# A minibinder against a Bacteroidales pyrophosphokinase, one mutation at a time

A methionine stands out at this site, lying where the binder's first and third helices both meet the target. It belongs to a largely nonpolar patch, bordered by polar residues, on 2-amino-4-hydroxy-6-hydroxymethyldihydropteridine pyrophosphokinase from Bacteroidales, an enzyme of folate synthesis.

Target sequence: MNRAIVCLGSNVPGGKLLVKKSCVEIRGLVSSAKFSSCYETVPVSSIPQPNYHNCVGVLETELEFEDLFRIFKEMEKAAGRTPGGKKVGIVPLDIDIAMWNDEIKKPRDMMQDYMQIGLMELNDPSCRLVK

Starting binder, 66 residues: NPAGDPGTPRGRARRRMRNFLRRFVEQMQRASPDPQWERLYRELENPDLSDEELFEILKEILRFIR

Predicted complex (target, then binder):
């Protein structure tokens, strides 16, 4: 059984709903999942762009890293992610594996508010969680 | 100074991580008091912790998210 911490984000119109739908889809792919609420954050990049909606999840899965990574890349593509859009700060969906088992995959992300807010919610039993 | 200048982007990010970890440990201590949380909280009072030291503490505490 593998364990992952993931972060979802979107800065497009309807992005909150897209992130929530993606959480539901991920729950169907893995053995167990627990998600934070979907919260709004200010972009970290200096490129002018809309605010993000983010969600952080902790997952348990028998999938390997490469398989889960591939599935997430297909989900991003299906949501309309393109290299050209990213260059101008348009992110329909971004799904990152921030931690895999005991390895931090995204150390810079872990230092950011969009990650830390969700981690604090997952640690707090009184917080509302996306199921 | 391996901790870096607190006024730079890296220094600000490191300060944010340390403050996040302190809040996380405080929440753990409130939920289930344990000497390990008190030890980590005191360790996290050091503003000169390196990125590597902060990430080792992060890995330690993230094992408790369920």
């Amino acid at each position: 059984m593998n364990r992952a911490i993931v972060c979802l984000g979107s800065n497009v119109p309807g992005g909150k709903l897209l992130v929530k739908k993606s959480c539901v889809e991920i729950r169907g792919l893995v053995s167990s999942a627990k998600f934070s609420s979907c919260y709004e954050t200010v972009p970290v990049s200096s490129i002018p762009q809309p605010n993000y909606h983010n969600c952080v999840g902790v997952l348990e899965t028998e999938l390997e890293f490469e398989d889960l990574f591939r599935i997430f890349k297909e989900m991003e593509k299906a949501a309309g992610r393109t290299p050209g859009g990213k260059k101008v700060g348009i992110v329909p969906l971004d799904i990152d594996i921030a931690m895999w088992n005991d390895e931090i995959k995204k150390p810079r992300d872990m230092m950011q508010d969009y990650m830390q807010i969700g981690l604090m919610e997952l640690n707090d039993p009184s917080c509302r969680l996306v199921k | 100074n391996p901790a870096g200048d607190p006024g730079t982007p890296r220094g600000r990010a490191r300060r944010r991580m340390r403050n996040f970890l302190r809040r996380f440990v405080e929440q753990m201590q409130r939920a289930s008091p344990d000497p390990q949380w008190e030890r980590l909280y005191r360790e996290l009072e050091n503003p000169d912790l390196s990125d590597e030291e902060l990430f080792e503490i992060l890995k330690e505490i993230l094992r408790f998210i369920r």

That methionine is target M111. Binder helix 1 covers it and continues along target Q116, L119, M120 and N123, while helix 3 also reaches target I5, M99, I104 and P107.

All structures and binding effects here come from computation, not from laboratory measurement. Each round makes one mutation in the template, meaning the best binder so far.

## Round 1: F55->L

The F55->L variant is predicted to bind no differently from the template. On helix 3, the phenylalanine rests against target I104, P107 and M111. Leucine keeps I104 and P107 but loses M111, suggesting that a smaller nonpolar group is enough here. The template keeps F55.

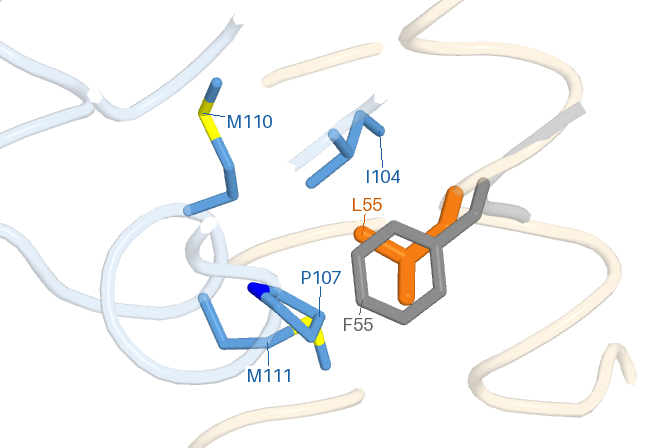
F55->L beside target I104, P107, M110 and M111, with the old side chain gray, the new one orange and target residues blue. In every panel, a dashed line is a polar contact in that particular model; a bond that most other predictions lack is treated as absent in the text.

## Round 2: F20->W

F20->W is expected to leave the binder far less able to bind. From helix 1, the phenylalanine nestles among target Q116, L119 and M120. The tryptophan variant cannot be placed reliably on the target, so its contacts are unknown. Its larger ring plausibly does not fit, and F20 stays.

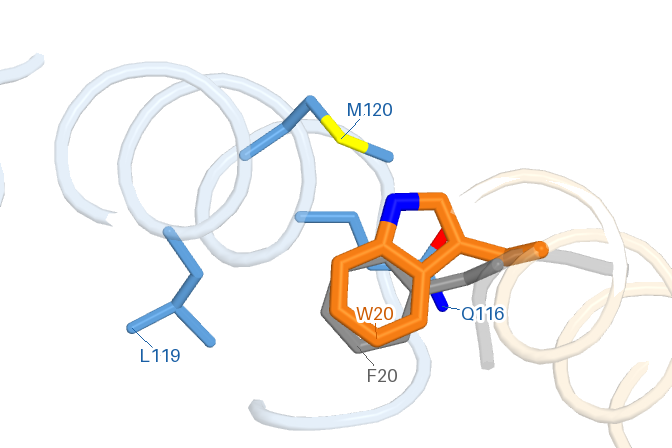
F20->W with target Q116, L119 and M120.

## Round 3: M28->N

Introduced into the template, M28->N produces a gain in predicted binding. The methionine on helix 1 only grazes target N123, whereas asparagine hydrogen-bonds to it. Neighboring binder Q27 also gains hydrogen bonds to N123 and the backbone of target D124, giving up one to the backbone of target M120. An amide can both donate and accept hydrogen bonds, which probably suits this polar edge. N28 is carried forward.

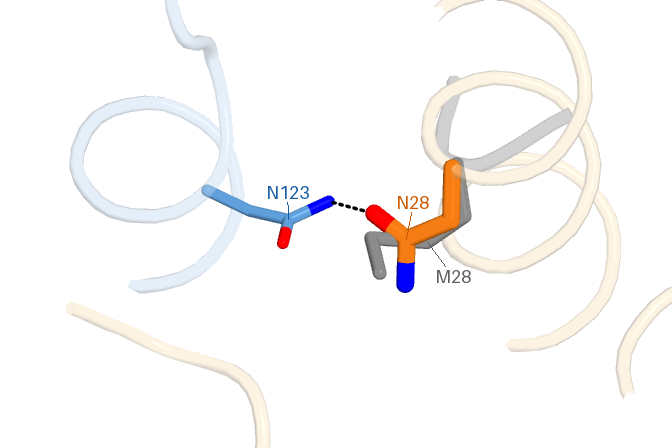
M28->N beside target N123.

## Round 4: L62->I

Once L62->I is introduced, the modelled interaction strengthens. Both residues sit on helix 3 against target M99 and L119 and hydrogen-bond through their backbone to target R3. Isoleucine drops leucine's contacts with target I5 and M110, and binder M17 and L58 also lose some packing. Its branching near the backbone may fit better, but the contacts do not explain the gain. I62 joins the template.

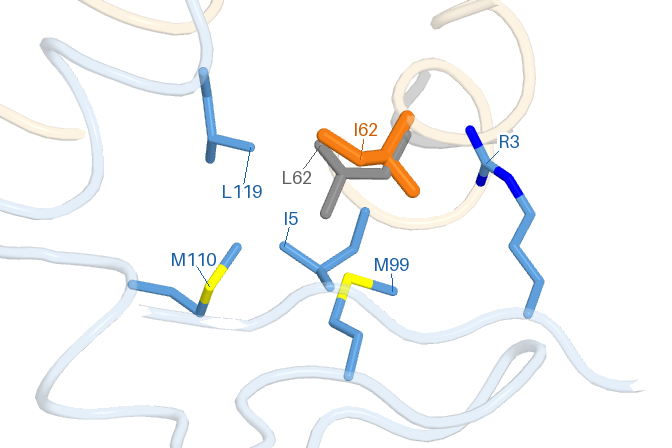
L62->I among target R3, I5, M99, M110 and L119.

## Round 5: R63->H

R63->H makes essentially no difference to computed binding. The arginine, late in helix 3, forms a salt bridge with target D102, while histidine merely brushes target R3. The bridge seems to add little, as is common when water competes for charged groups. R63 remains.

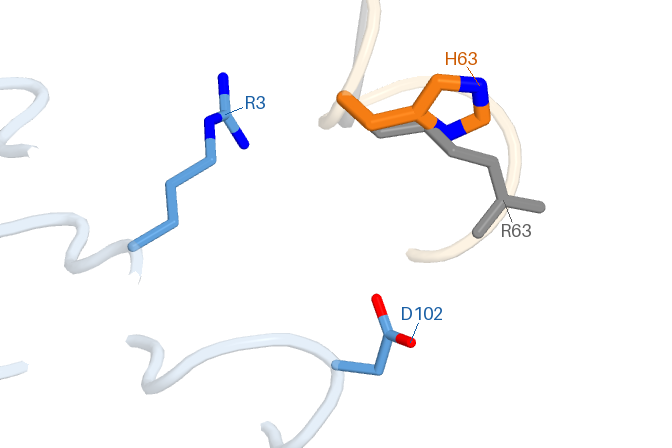
R63->H with target R3 and D102.

## Round 6: K59->D

With K59->D in place, predicted binding is far weaker than for the template. The lysine on helix 3 lies against target I104. Aspartate holds no lasting contact, and the binder adopts a different pose. Lysine's long hydrocarbon stem can cover nonpolar surface, which a short carboxylate cannot, and repulsion from target D102 may add to the penalty. K59 is retained.

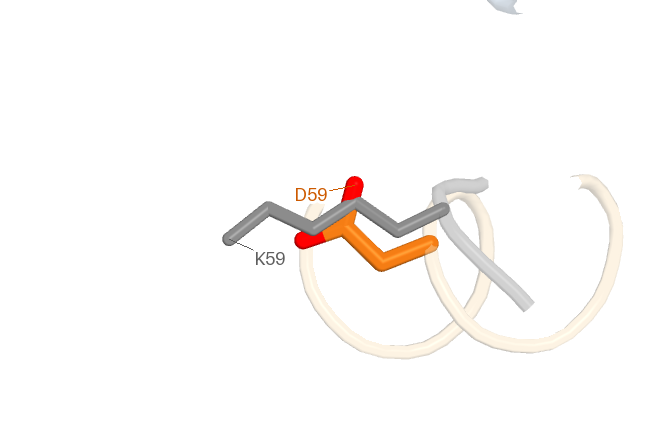
K59->D, with the old binder superimposed on the new pose.

## Round 7: R14->D

The R14->D variant is predicted to be a weaker binder than the template. Either side chain on helix 1 only skims target M111, and binder M17 even gains contact with target M110, so the contacts leave the loss unexplained. Charge reversal or aspartate's low helix propensity could be responsible. R14 stays.

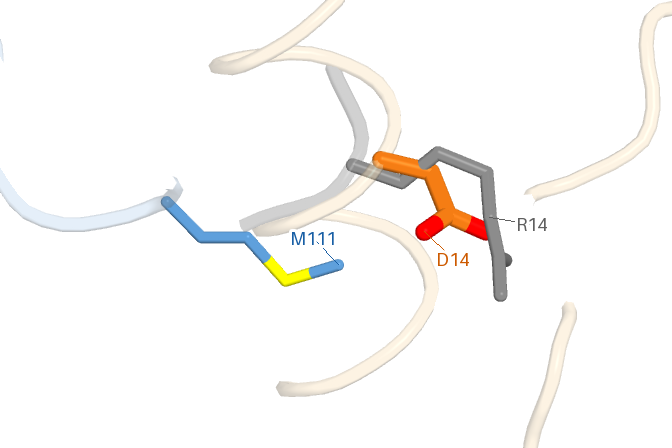
R14->D near target M111.

## Round 8: Q27->H

Q27->H is expected to leave the binder just as able to bind. The glutamine on helix 1 hydrogen-bonds to target N123 and the backbone of target D124. Histidine still leans on both residues and hydrogen-bonds to D124, while binder I65 picks up target L119. The arrangements appear comparable, and the template keeps Q27.

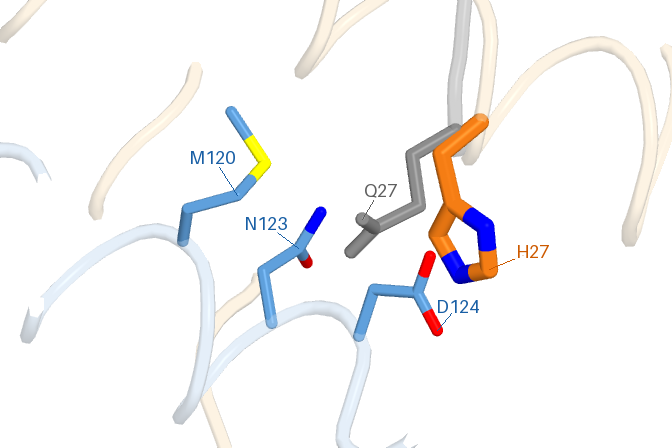
Q27->H with target M120, N123 and D124.

## Round 9: A13->L

Introduced into the template, A13->L produces no net change in modelled binding. The alanine on helix 1 sits against target M111, whereas leucine makes only glancing contact with target M111 and Q112. The extra bulk apparently finds no hollow to fill, and A13 remains.

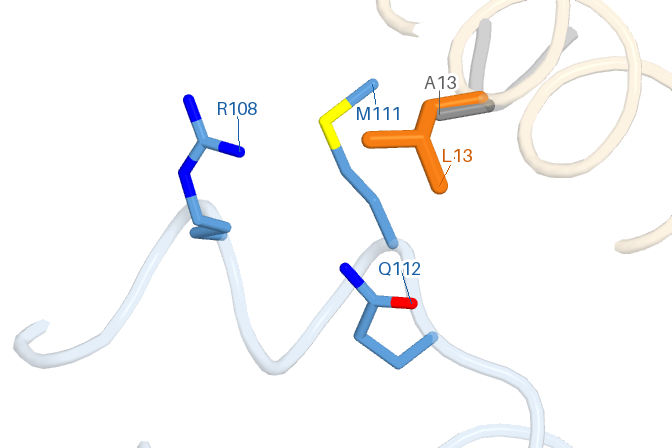
A13->L near target R108, M111 and Q112.

## Round 10: F64->L

Once F64->L is introduced, the predicted interaction weakens. At the end of helix 3, phenylalanine only just reaches target N123, and leucine has no stable partner. Binder Q27 trades its packing on N123 and its existing hydrogen bonds for a bond to the N123 backbone, while binder K59 and I62 gain packing. The ring may support the interface indirectly, though these mixed changes establish no cause. F64 is kept.

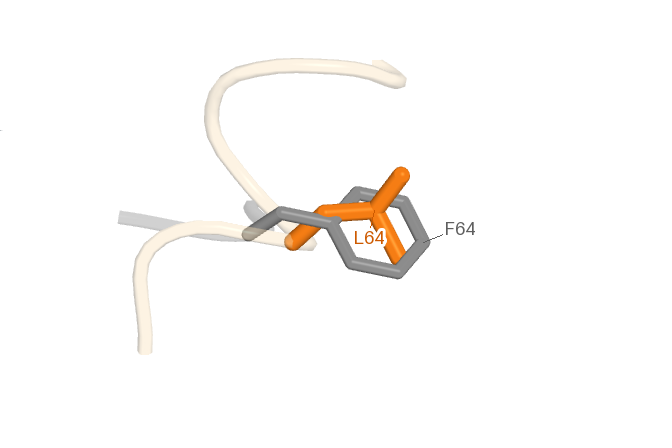
F64->L, with no target residue near enough to show.

## Round 11: R16->K

R16->K leaves computed binding about the same. From helix 1, arginine hydrogen-bonds to target Q112 and the backbone of target M111, and forms a salt bridge with target D113. Lysine loses those hydrogen bonds but lies against D113 and preserves the bridge, so a positive charge may suffice. R16 stays.

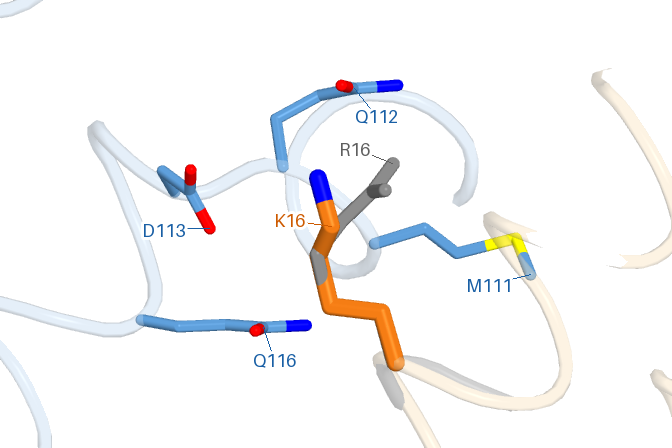
R16->K with target M111, Q112, D113 and Q116.

## Round 12: Q27->I

With Q27->I in place, predicted binding is about the same as for the template. Isoleucine cannot make glutamine's side-chain hydrogen bonds and instead settles against target M120 and D124. Binder F24 loses M120, while binder M17 gains target M110. Together with the histidine variant, this suggests that packing can substitute for hydrogen bonding at position 27. The template is unchanged.

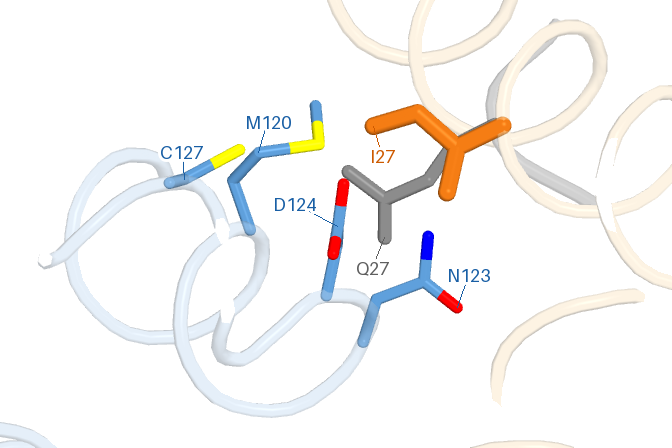
Q27->I with target M120, N123, D124 and C127.

## Round 13: F24->M

The F24->M variant is predicted to be a stronger binder than the template. In the template, this helix 1 phenylalanine contacts target M120 and N123. Methionine keeps both, reaches target L119 and adds a hydrogen bond from its own backbone to N123. On helix 3, K59 now meets target M99, and I62 meets target I5. A flexible side chain may let both helices seat more closely than a rigid ring allows. M24 is carried forward.

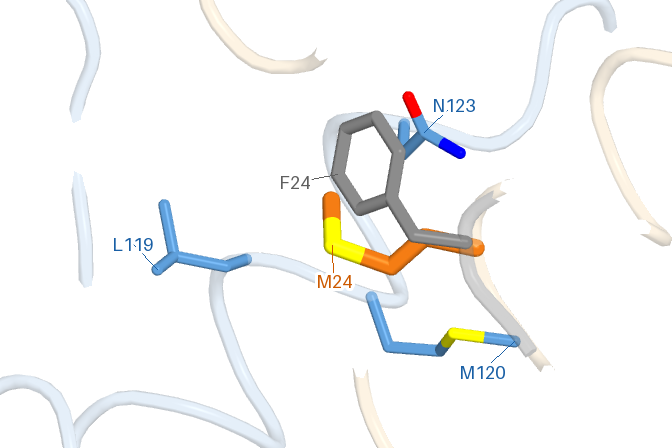
F24->M beside target L119, M120 and N123.

## Round 14: D51->M

D51->M is expected to leave binding much as it is. The aspartate on helix 3 scarcely reaches target M111, and methionine makes fuller contact with it. However, binder M24 and I62 both lose target L119, so the changes may cancel. D51 remains.

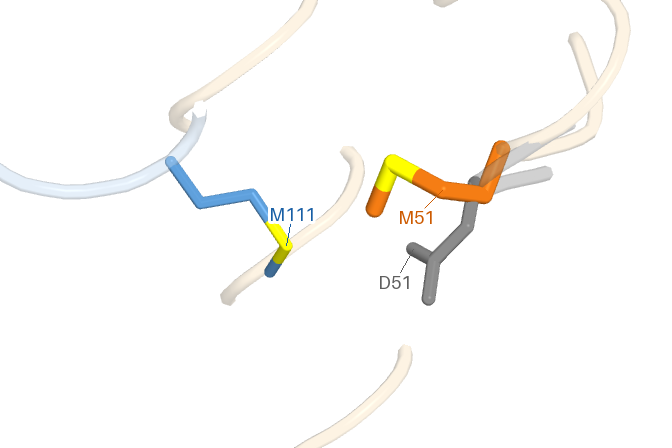
D51->M beside target M111.

## Round 15: R10->E

Introduced into the template, R10->E produces no net change in predicted binding. Neither residue at this helix 1 position consistently touches the target, which is probably why even a charge reversal is tolerated. R10 is kept.

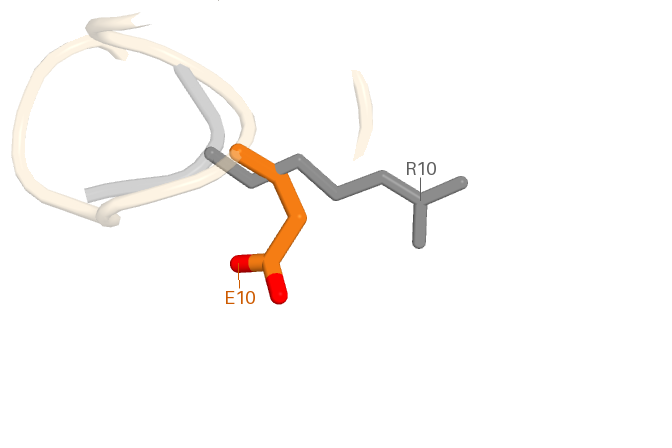
R10->E, with no target residue within drawing distance.

## Round 16: Y41->A

Once Y41->A is introduced, the modelled interaction persists essentially unaltered. The position lies on helix 2, where neither tyrosine nor alanine steadily engages the target, so the ring appears dispensable for the interface. Y41 stays.

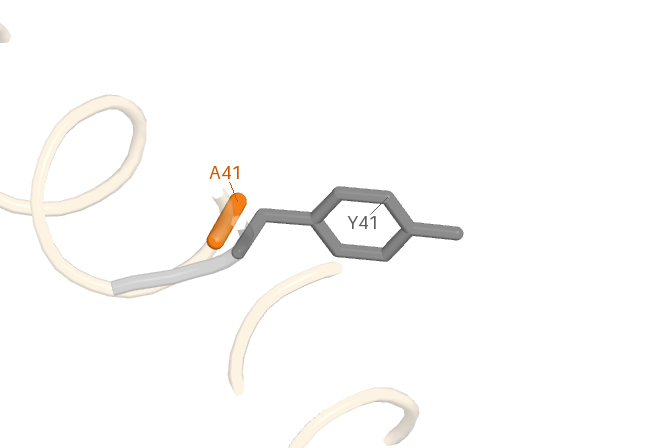
Y41->A, with no target residue close enough to appear.

## The resulting design

The best design in the series carries M28->N + L62->I + F24->M. Its predicted binding is far better than that of the starting binder, and its interface is modelled with confidence.

Final sequence: NPAGDPGTPRGRARRRMRNFLRRMVEQNQRASPDPQWERLYRELENPDLSDEELFEILKEIIRFIR

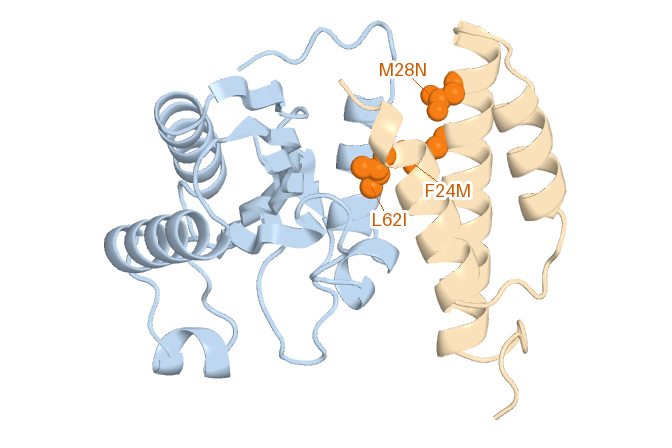
The whole final complex, with the target pale blue, the binder pale orange and side chains that differ from the start as orange spheres.

## What this target wants from a binder

The predictions favor nonpolar side chains of the right shape at the center. On binder helix 1, that means phenylalanine at 20 and flexible methionine at 24, both over target L119 and M120. On helix 3, they favor isoleucine over leucine at 62, facing target I5, M99 and L119, and the long stem of lysine at 59 across target M99 and I104. Binder M17, F55 and L58 cover the region around target P107, M110 and M111, with leucine also acceptable at 55.

At the polar edge, the predictions favor asparagine at binder position 28 as a hydrogen-bond partner for target N123. The binder's backbone at 62, 65 and 66 supplies further bonds, to target R3 or K34. Binder position 16 accepts arginine or lysine opposite target D113, and positions 10, 13, 27, 41, 51 and 63 tolerate the mutations tried without benefiting.

The predictions argue most strongly against tryptophan at binder position 20 and aspartate at 59. They also disfavor aspartate at 14 and leucine at 64, so a residue with little direct contact is not necessarily free to change.